The target is steroid Delta-isomerase from Mycobacteriales: MTVEQGTLSEKINATVDAYVEYLTSGTAEQIADLYATDATVEDPIGADLRTTREELIEFYSIITGMDERSATLKWRKVAGDTAVFEFTLVTGTSGMKFEITPIDIMVFDADGKVTSMRAVWEQSDLKQL

The starting minibinder is: GLTPGARAPFESFAYWPAIILGLAKIYLQDLIDAGDDGPDYIKARAHVKLVRRLLEKVQRKLQ

The predicted pose of the binder on its target:
Amino acid sequence: MTVEQGTLSEKINATVDAYVEYLTSGTAEQIADLYATDATVEDPIGADLRTTREELIEFYSIITGMDERSATLKWRKVAGDTAVFEFTLVTGTSGMKFEITPIDIMVFDADGKVTSMRAVWEQSDLKQL
Amino acid sequence: GLTPGARAPFESFAYWPAIILGLAKIYLQDLIDAGDDGPDYIKARAHVKLVRRLLEKVQRKLQ
Repeated sequence: MTVEQGTLSEKINATVDAYVEYLTSGTAEQIADLYATDATVEDPIGADLRTTREELIEFYSIITGMDERSATLKWRKVAGDTAVFEFTLVTGTSGMKFEITPIDIMVFDADGKVTSMRAVWEQSDLKQL
Repeated sequence: GLTPGARAPFESFAYWPAIILGLAKIYLQDLIDAGDDGPDYIKARAHVKLVRRLLEKVQRKLQ
């Protein structure tokens, strides 16, 4: 049994937990801190890659700036340096709420930082609640 | 809500930020109408500016 394999899995699970929690109540800076230097974010699939801390903070501030937001993890699968997970993101204001349920594919380095994120969703996934 | 038949490539990339911008503007206006000039107002104002800037970047790339 390698301690390093179990330790990486624990770090990955903690990072996924933090990512989902920070979408609910964290800051864009906290989310960006989960990423390794020069990590890439493709969100949604087909969008231009975001590759800098400034781009990540700008991107996540779209959600973290909303007065009503919540993210709930639905499931995850972790193997090797990779996690695939689905979560529900609800955001809104004044009783107007929208829901999206992306599936994220994340690859991690040995420290449990995200090196690559690809979010699988498209327009038809968006629902008004 | 929109139906699936309203899709276009431009709308796929821009739809989410446009929805967020609309919601952000509604929230900011509610704060203005309530006379709120505190931390929530400051954050809401900055958020609207940020989302608008991001939407403009997306629209420029689709031209």

Every structure and binding outcome here is a computed prediction, with no experiment behind it.

The first variant is I19A/R53Q. I19, in the binder's first helix, rests against target F98 and L126, while R53, in the second, only grazes target E58. As long as this pair is included, the binder is predicted to fall far short of the starting design, which remains the template for further substitutions. No reliable bound structure emerges. Alanine may be too short to cover the hydrophobic patch, though the two effects cannot be separated.

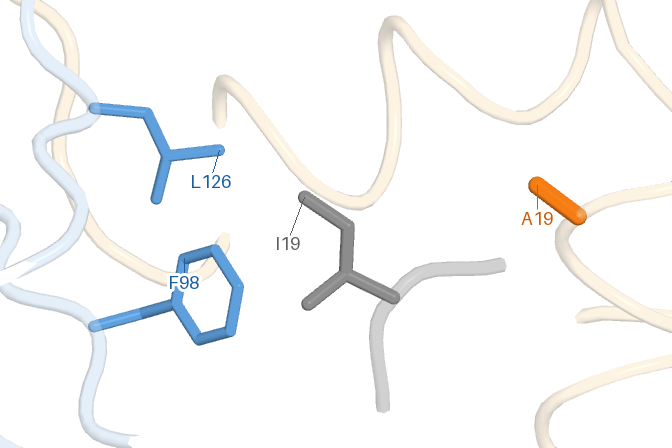
I19A overlaid on the template's pose, with the old side chain in gray, the new one in orange, and target F98 and L126 in blue. Throughout, dashed lines are the polar contacts of just the one model drawn; only those that persist from model to model count as bonds in the text.

G1Q changes the binder's first residue, a loop position with no lasting target contact. Predicted binding is flat against the template. The glutamine finds no steady partner either, which probably explains the indifference, and the template keeps its glycine.

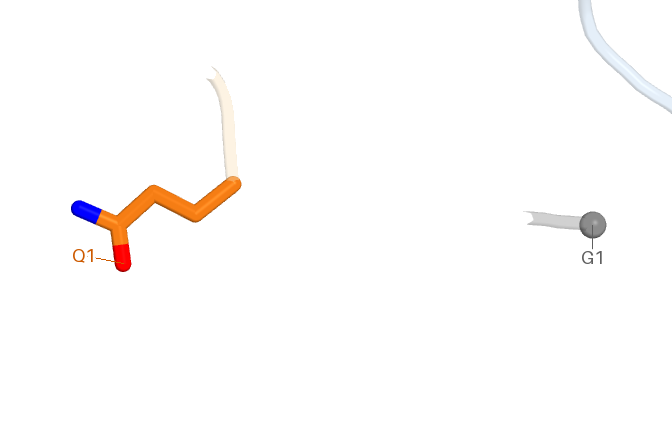
G1Q, with the old binder overlaid on the new pose and no target residue near enough to draw.

Y27R/H47Y alters both helices. Y27 lies against target D67 and T93, while H47 hydrogen-bonds to the backbone of target S61 and I62 and touches I62, G65 and M66. The pair renders the binder less potent in the prediction, with no dependable pose. A longer tyrosine may be unable to reproduce histidine's backbone bonds, but the arginine could also be responsible.

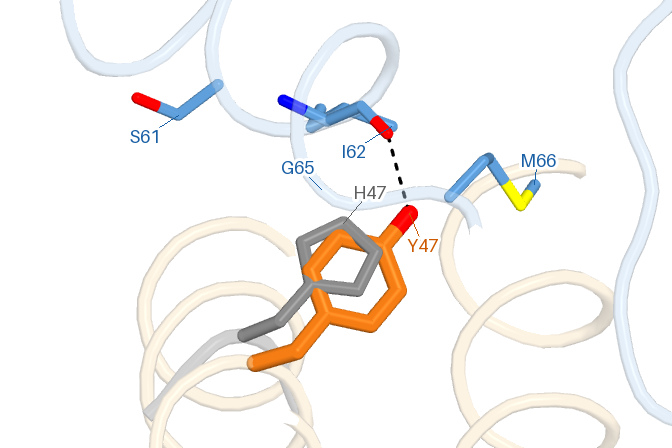
H47Y beside target S61, I62, G65 and M66.

I20T/L23H changes two first-helix residues: I20 contacts target I62 and M66, and L23 contacts target M66, T93 and F98. Put simply, the pair is expected to make the binder stick far less tightly. Its placement becomes uncertain, plausibly because two more polar side chains now face a largely greasy surface.

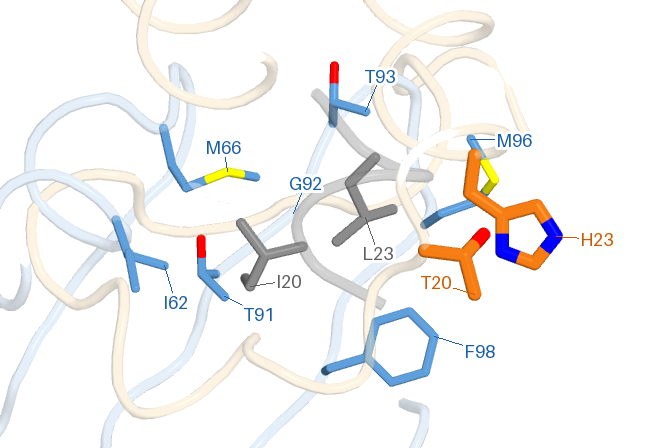
I20T/L23H on the template's pose, with target residues including I62, M66, T93 and F98.

F13R replaces a first-helix phenylalanine that leans on target A47. The likely effect is that modelled binding gets much weaker. There is no trustworthy pose to inspect, but a long, positively charged side chain may be costly to pull out of water at this spot.

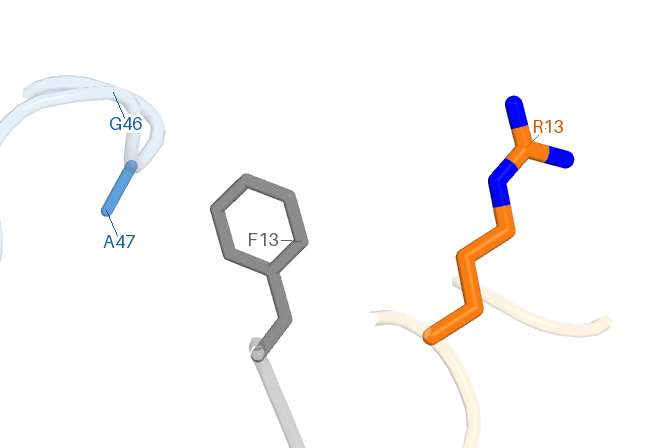
F13R on the template's pose, near target G46 and A47.

R7K/D30L also lies in the first helix. R7 has no regular partner, and D30 hydrogen-bonds to target S94. With these substitutions included, the binder is expected to underperform the template, and its pose is unresolved. Leucine may be a poor match for the polar surroundings of target S94, although R7K cannot be cleared of blame.

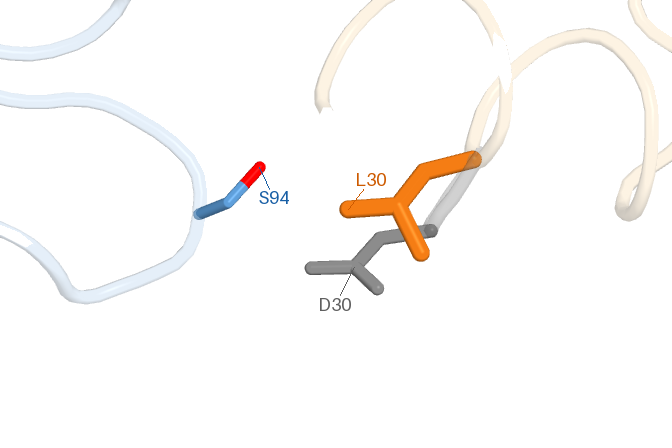
D30L next to target S94.

D30N changes the same aspartate, the partner of target S94, on its own. Computed binding stays level with the template. Asparagine keeps the hydrogen bond, suggesting that the negative charge is dispensable. The substitution is not carried forward.

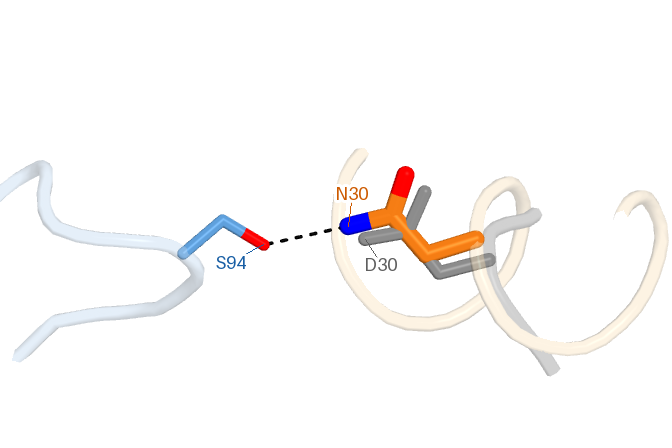
D30N next to target S94.

V51E/K57R moves to the second helix, where V51 touches target I62 and K57 forms a salt bridge with target E58. The pair renders the modelled binder far less potent. No convincing complex forms. Since arginine preserves the positive charge, the likelier culprit is glutamate, which puts a charge against a hydrophobic side chain.

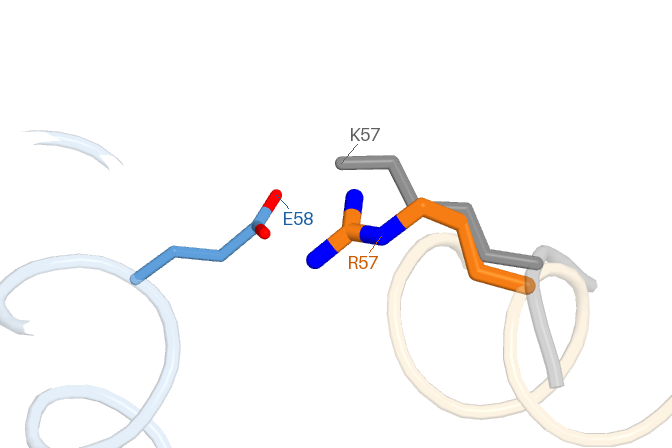
K57R on the template's pose, beside target E58.

V51A/L54R changes two second-helix residues that both meet target I62, with L54 also reaching target E58. In short, the binder is predicted to hold on far less tightly. Its position is again unclear. Shrinking one side chain and charging the other may strip too much nonpolar cover from target I62.

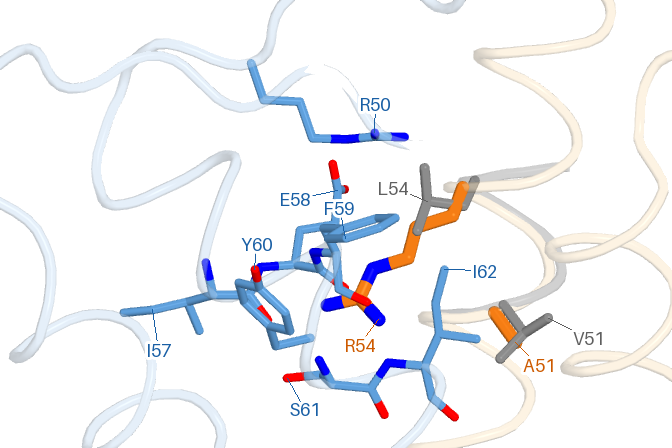
V51A/L54R on the template's pose, with target residues including E58, F59, S61 and I62.

A6Q/P9A sits early in the first helix, where neither original residue makes a consistent target contact. The predicted effect is that binding gets much stronger, and this variant becomes the template.

A9 now nestles against target G46 and A47, while Q6 just skims G46. Nearby, binder F10 meets target D48, and binder S12 touches target E122 and hydrogen-bonds to the backbone of target Q123. Proline cannot donate a helical backbone hydrogen bond, so removing it may let this stretch settle onto the target, though neither substitution is tested alone.

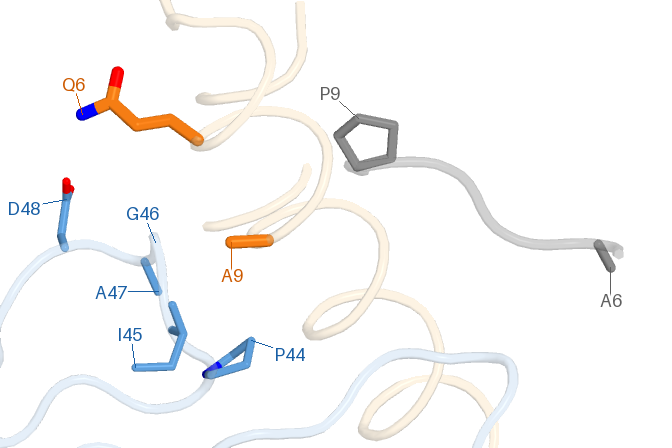
A6Q/P9A beside target P44 through D48, with the old binder overlaid on the new pose.

Y15V/D30K replaces a first-helix tyrosine lying against target Q123 and L126, along with the aspartate bonded to target S94. As long as both are included, the binder is predicted to outbind the template, so both are carried forward.

V15 keeps the tyrosine's partners, K30 gives up the hydrogen bond, and binder H47 and L50 pick up contacts with target I62 and E58, respectively. A compact side chain seems sufficient at position 15, and the bond to S94 looks optional. The contacts do not clearly explain the gain.

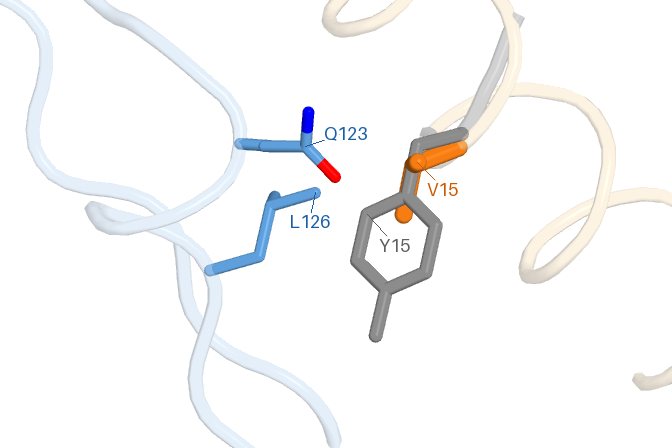
Y15V with target Q123 and L126.

F13I/Y27R changes two first-helix aromatics. In the current template, F13 sits among target P44, F59, I62 and W121, and Y27 touches target D67. Predicted binding is sharply down against the template.

I13 retains only target P44, and binder F10 loses target D48. R27 forms a salt bridge with target D67 and a hydrogen bond to the backbone of target G65, yet these do not rescue the variant. Isoleucine may lose the ring's packing without offering anything in return, but Y27R has now appeared in two losing pairs and is also suspect.

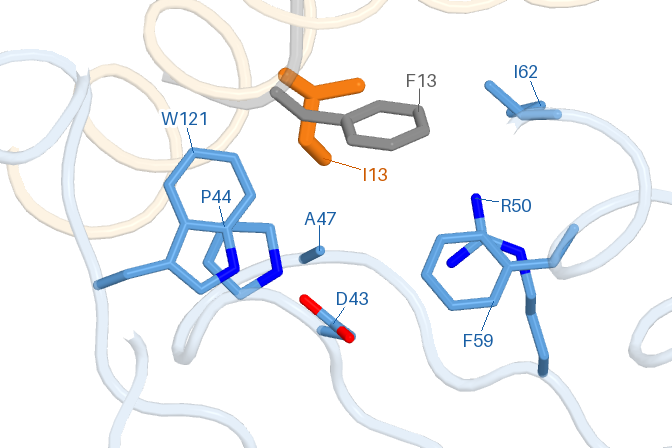
F13I among target residues including P44, F59, I62 and W121.

P17L replaces a proline within the first helix that has no stable contact with the target. It renders the binder far more potent by prediction, and joins the template.

L17 reaches target I62, as does its neighbor W16. Binder I20 gains target T91, and binder R53 forms a salt bridge with target E58, although F13 and W16 shed some other contacts. Leucine probably helps twice, by allowing a more regular helix and by adding hydrophobic surface opposite target I62.

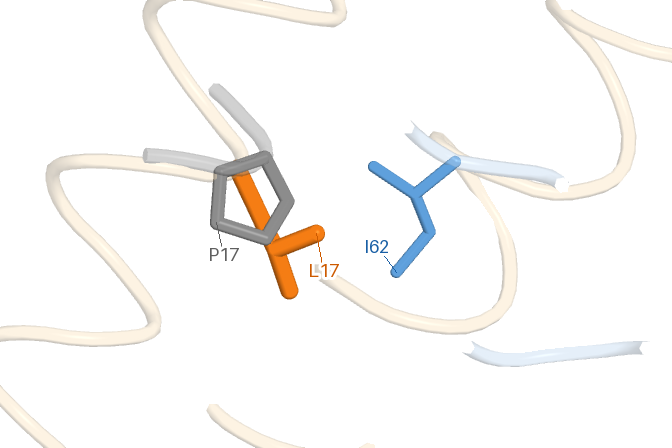
P17L beside target I62.

W16G/L23Q changes two large first-helix residues. W16 contacts target I62, I63, W121 and L126, and L23 contacts target M66, G92, T93, M96 and F98. Put simply, the pair makes the computed grip much looser. No credible pose remains. Glycine removes the ring and tends to destabilize helices, while glutamine brings a polar group to a mostly nonpolar patch, so either could account for the loss.

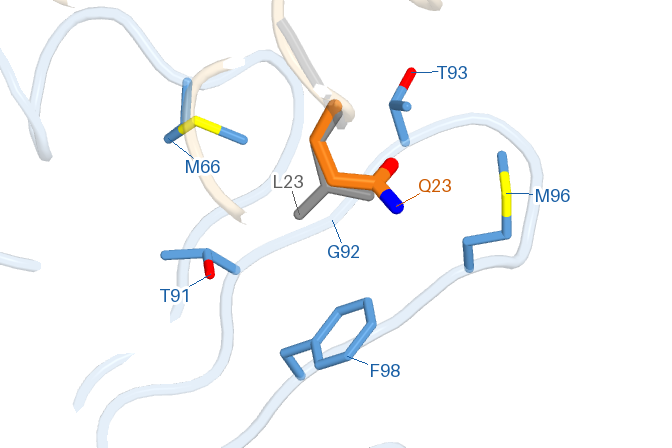
L23Q on the template's pose, with target residues including M66, T93, M96 and F98.

F13Q/I26A stays in the first helix, where F13 touches target P44, F59 and I62, and I26 touches target T93 and M96. The expected effect is that binding gets neither stronger nor weaker, and the template stands.

Q13 keeps target P44 and hydrogen-bonds to the backbone of target D43, while binder W16 picks up target F59. A26 hardly reaches the isoleucine's former partners. The new bond and the adjusted packing may make up for the missing bulk.

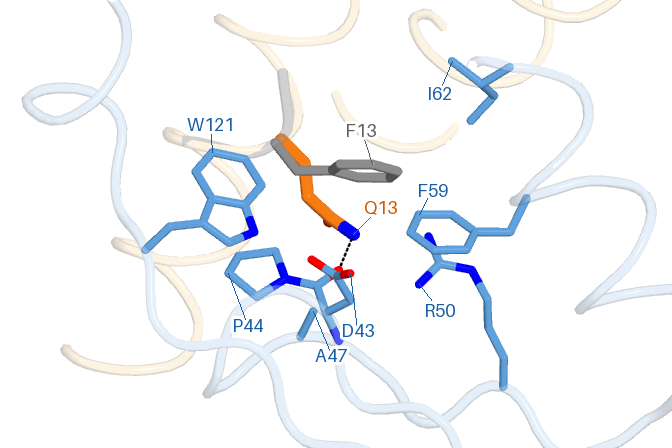
F13Q among target residues including D43, P44, F59 and I62.

E11K reverses the charge of a first-helix residue that only brushes target Q123. With it included, the binder is predicted to track the template closely. Lysine makes the same glancing contact, so charge seems to matter little here, and E11 stays.

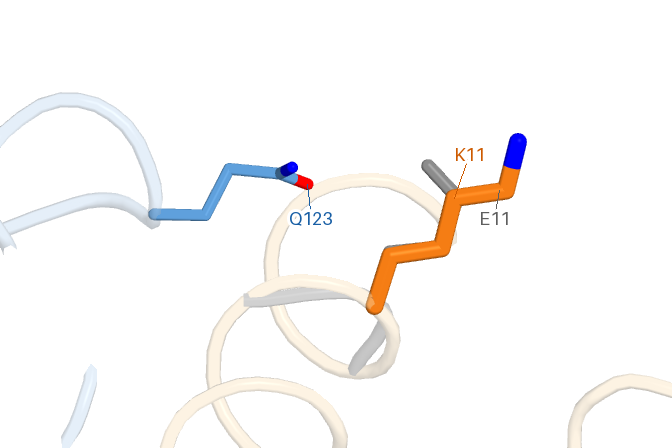
E11K near target Q123.

F13Q/W16F replaces the phenylalanine facing target P44, F59 and I62, and the tryptophan facing target I62, I63, W121 and L126. Modelled binding is essentially flat, leaving the template unchanged. Q13 again bonds to the backbone of target D43, and F16 keeps all of the tryptophan's partners. A smaller aromatic ring appears adequate, at least in this pairing.

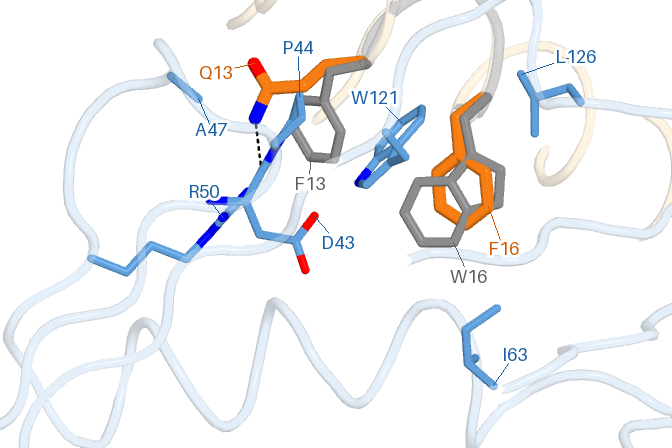
F13Q/W16F with target residues including D43, P44, I63, W121 and L126.

A9G removes the first-helix methyl group that rests on target G46 and A47. This renders the binder neither more nor less potent in the model, and it is not kept. Glycine lightly touches the target loop from P44 to A47. That tolerance hints that the gain from A6Q/P9A owes little to alanine's own packing.

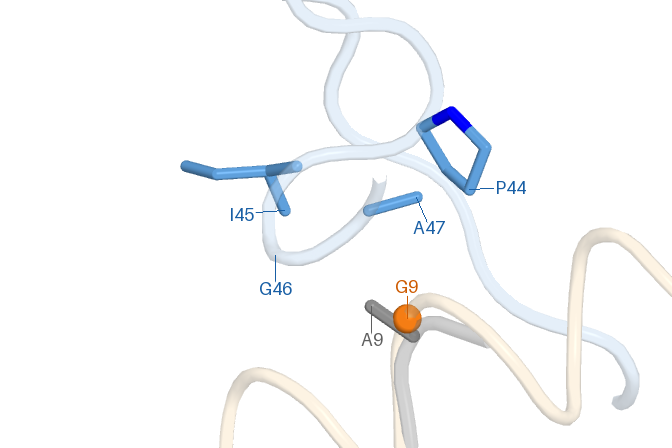
A9G alongside target P44, I45, G46 and A47.

K30E/L54A changes one residue in each helix. K30 is only just within reach of target S94, and L54 lies against target E58 and I62. In plain terms, the binder is predicted to stick about as before, so the template holds.

E30 restores the hydrogen bond to target S94. A54 scarcely meets target I62, but binder L50 and V51 now contact it, which may compensate for the smaller side chain.

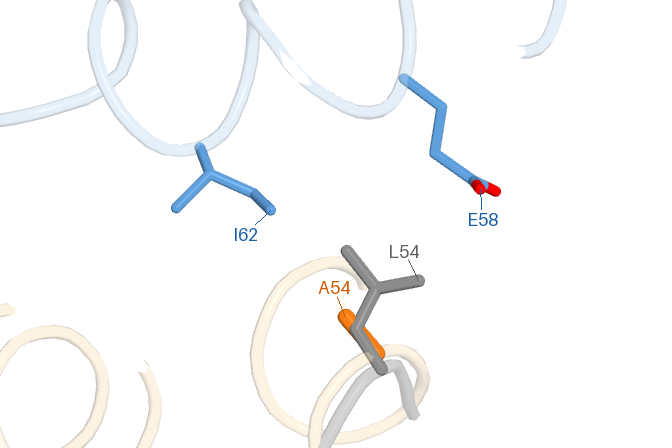
L54A with target E58 and I62.

The best design overall carries A6Q/P9A/Y15V/P17L/D30K. Its interface is modelled with confidence, and it is predicted to bind far better than the start.

Its sequence is: GLTPGQRAAFESFAVWLAIILGLAKIYLQKLIDAGDDGPDYIKARAHVKLVRRLLEKVQRKLQ

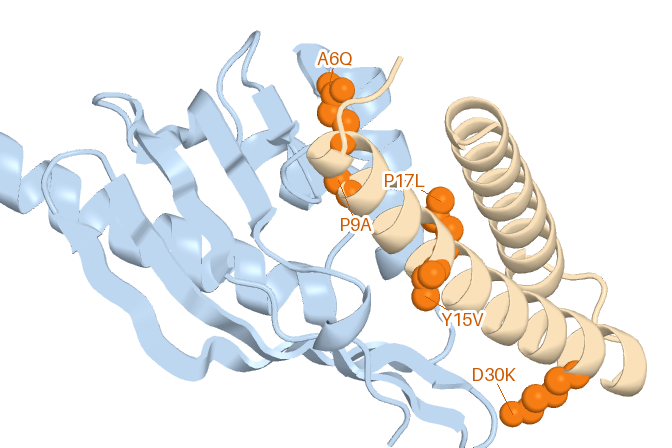
The whole complex, with the target in pale blue, the binder in pale orange and side chains that differ from the start as orange spheres.

Against this target, the predictions favor a first helix with a continuous hydrophobic face. Binder W16, L17 and I20 gather around target I62, while I19 and L23 cover target F98. Position 16 accepts tryptophan or, alongside F13Q, phenylalanine. Variants that put very small or polar residues at 16, 19, 20 or 23 fare much worse, though each carries two substitutions. Binder position 13 suits phenylalanine, or a glutamine that bonds to the target backbone, and position 9 suits a small residue such as alanine or glycine.

In the favored design, the second helix adds backbone hydrogen bonds from H47 to target S61 and I62, nonpolar cover from L50 and L54, and salt bridges from R53 and K61 to target E58 and D48. There is more freedom at binder positions 1 and 11, and at 30, which takes several polar side chains.

The predictions argue against proline at binder position 17 and probably 9, and against arginine at 13. More tentatively, they discourage F13I, Y27R, D30L, H47Y and charged residues at 51 or 54. Above all, they favor a helix free of these prolines that keeps the target's hydrophobic surface covered.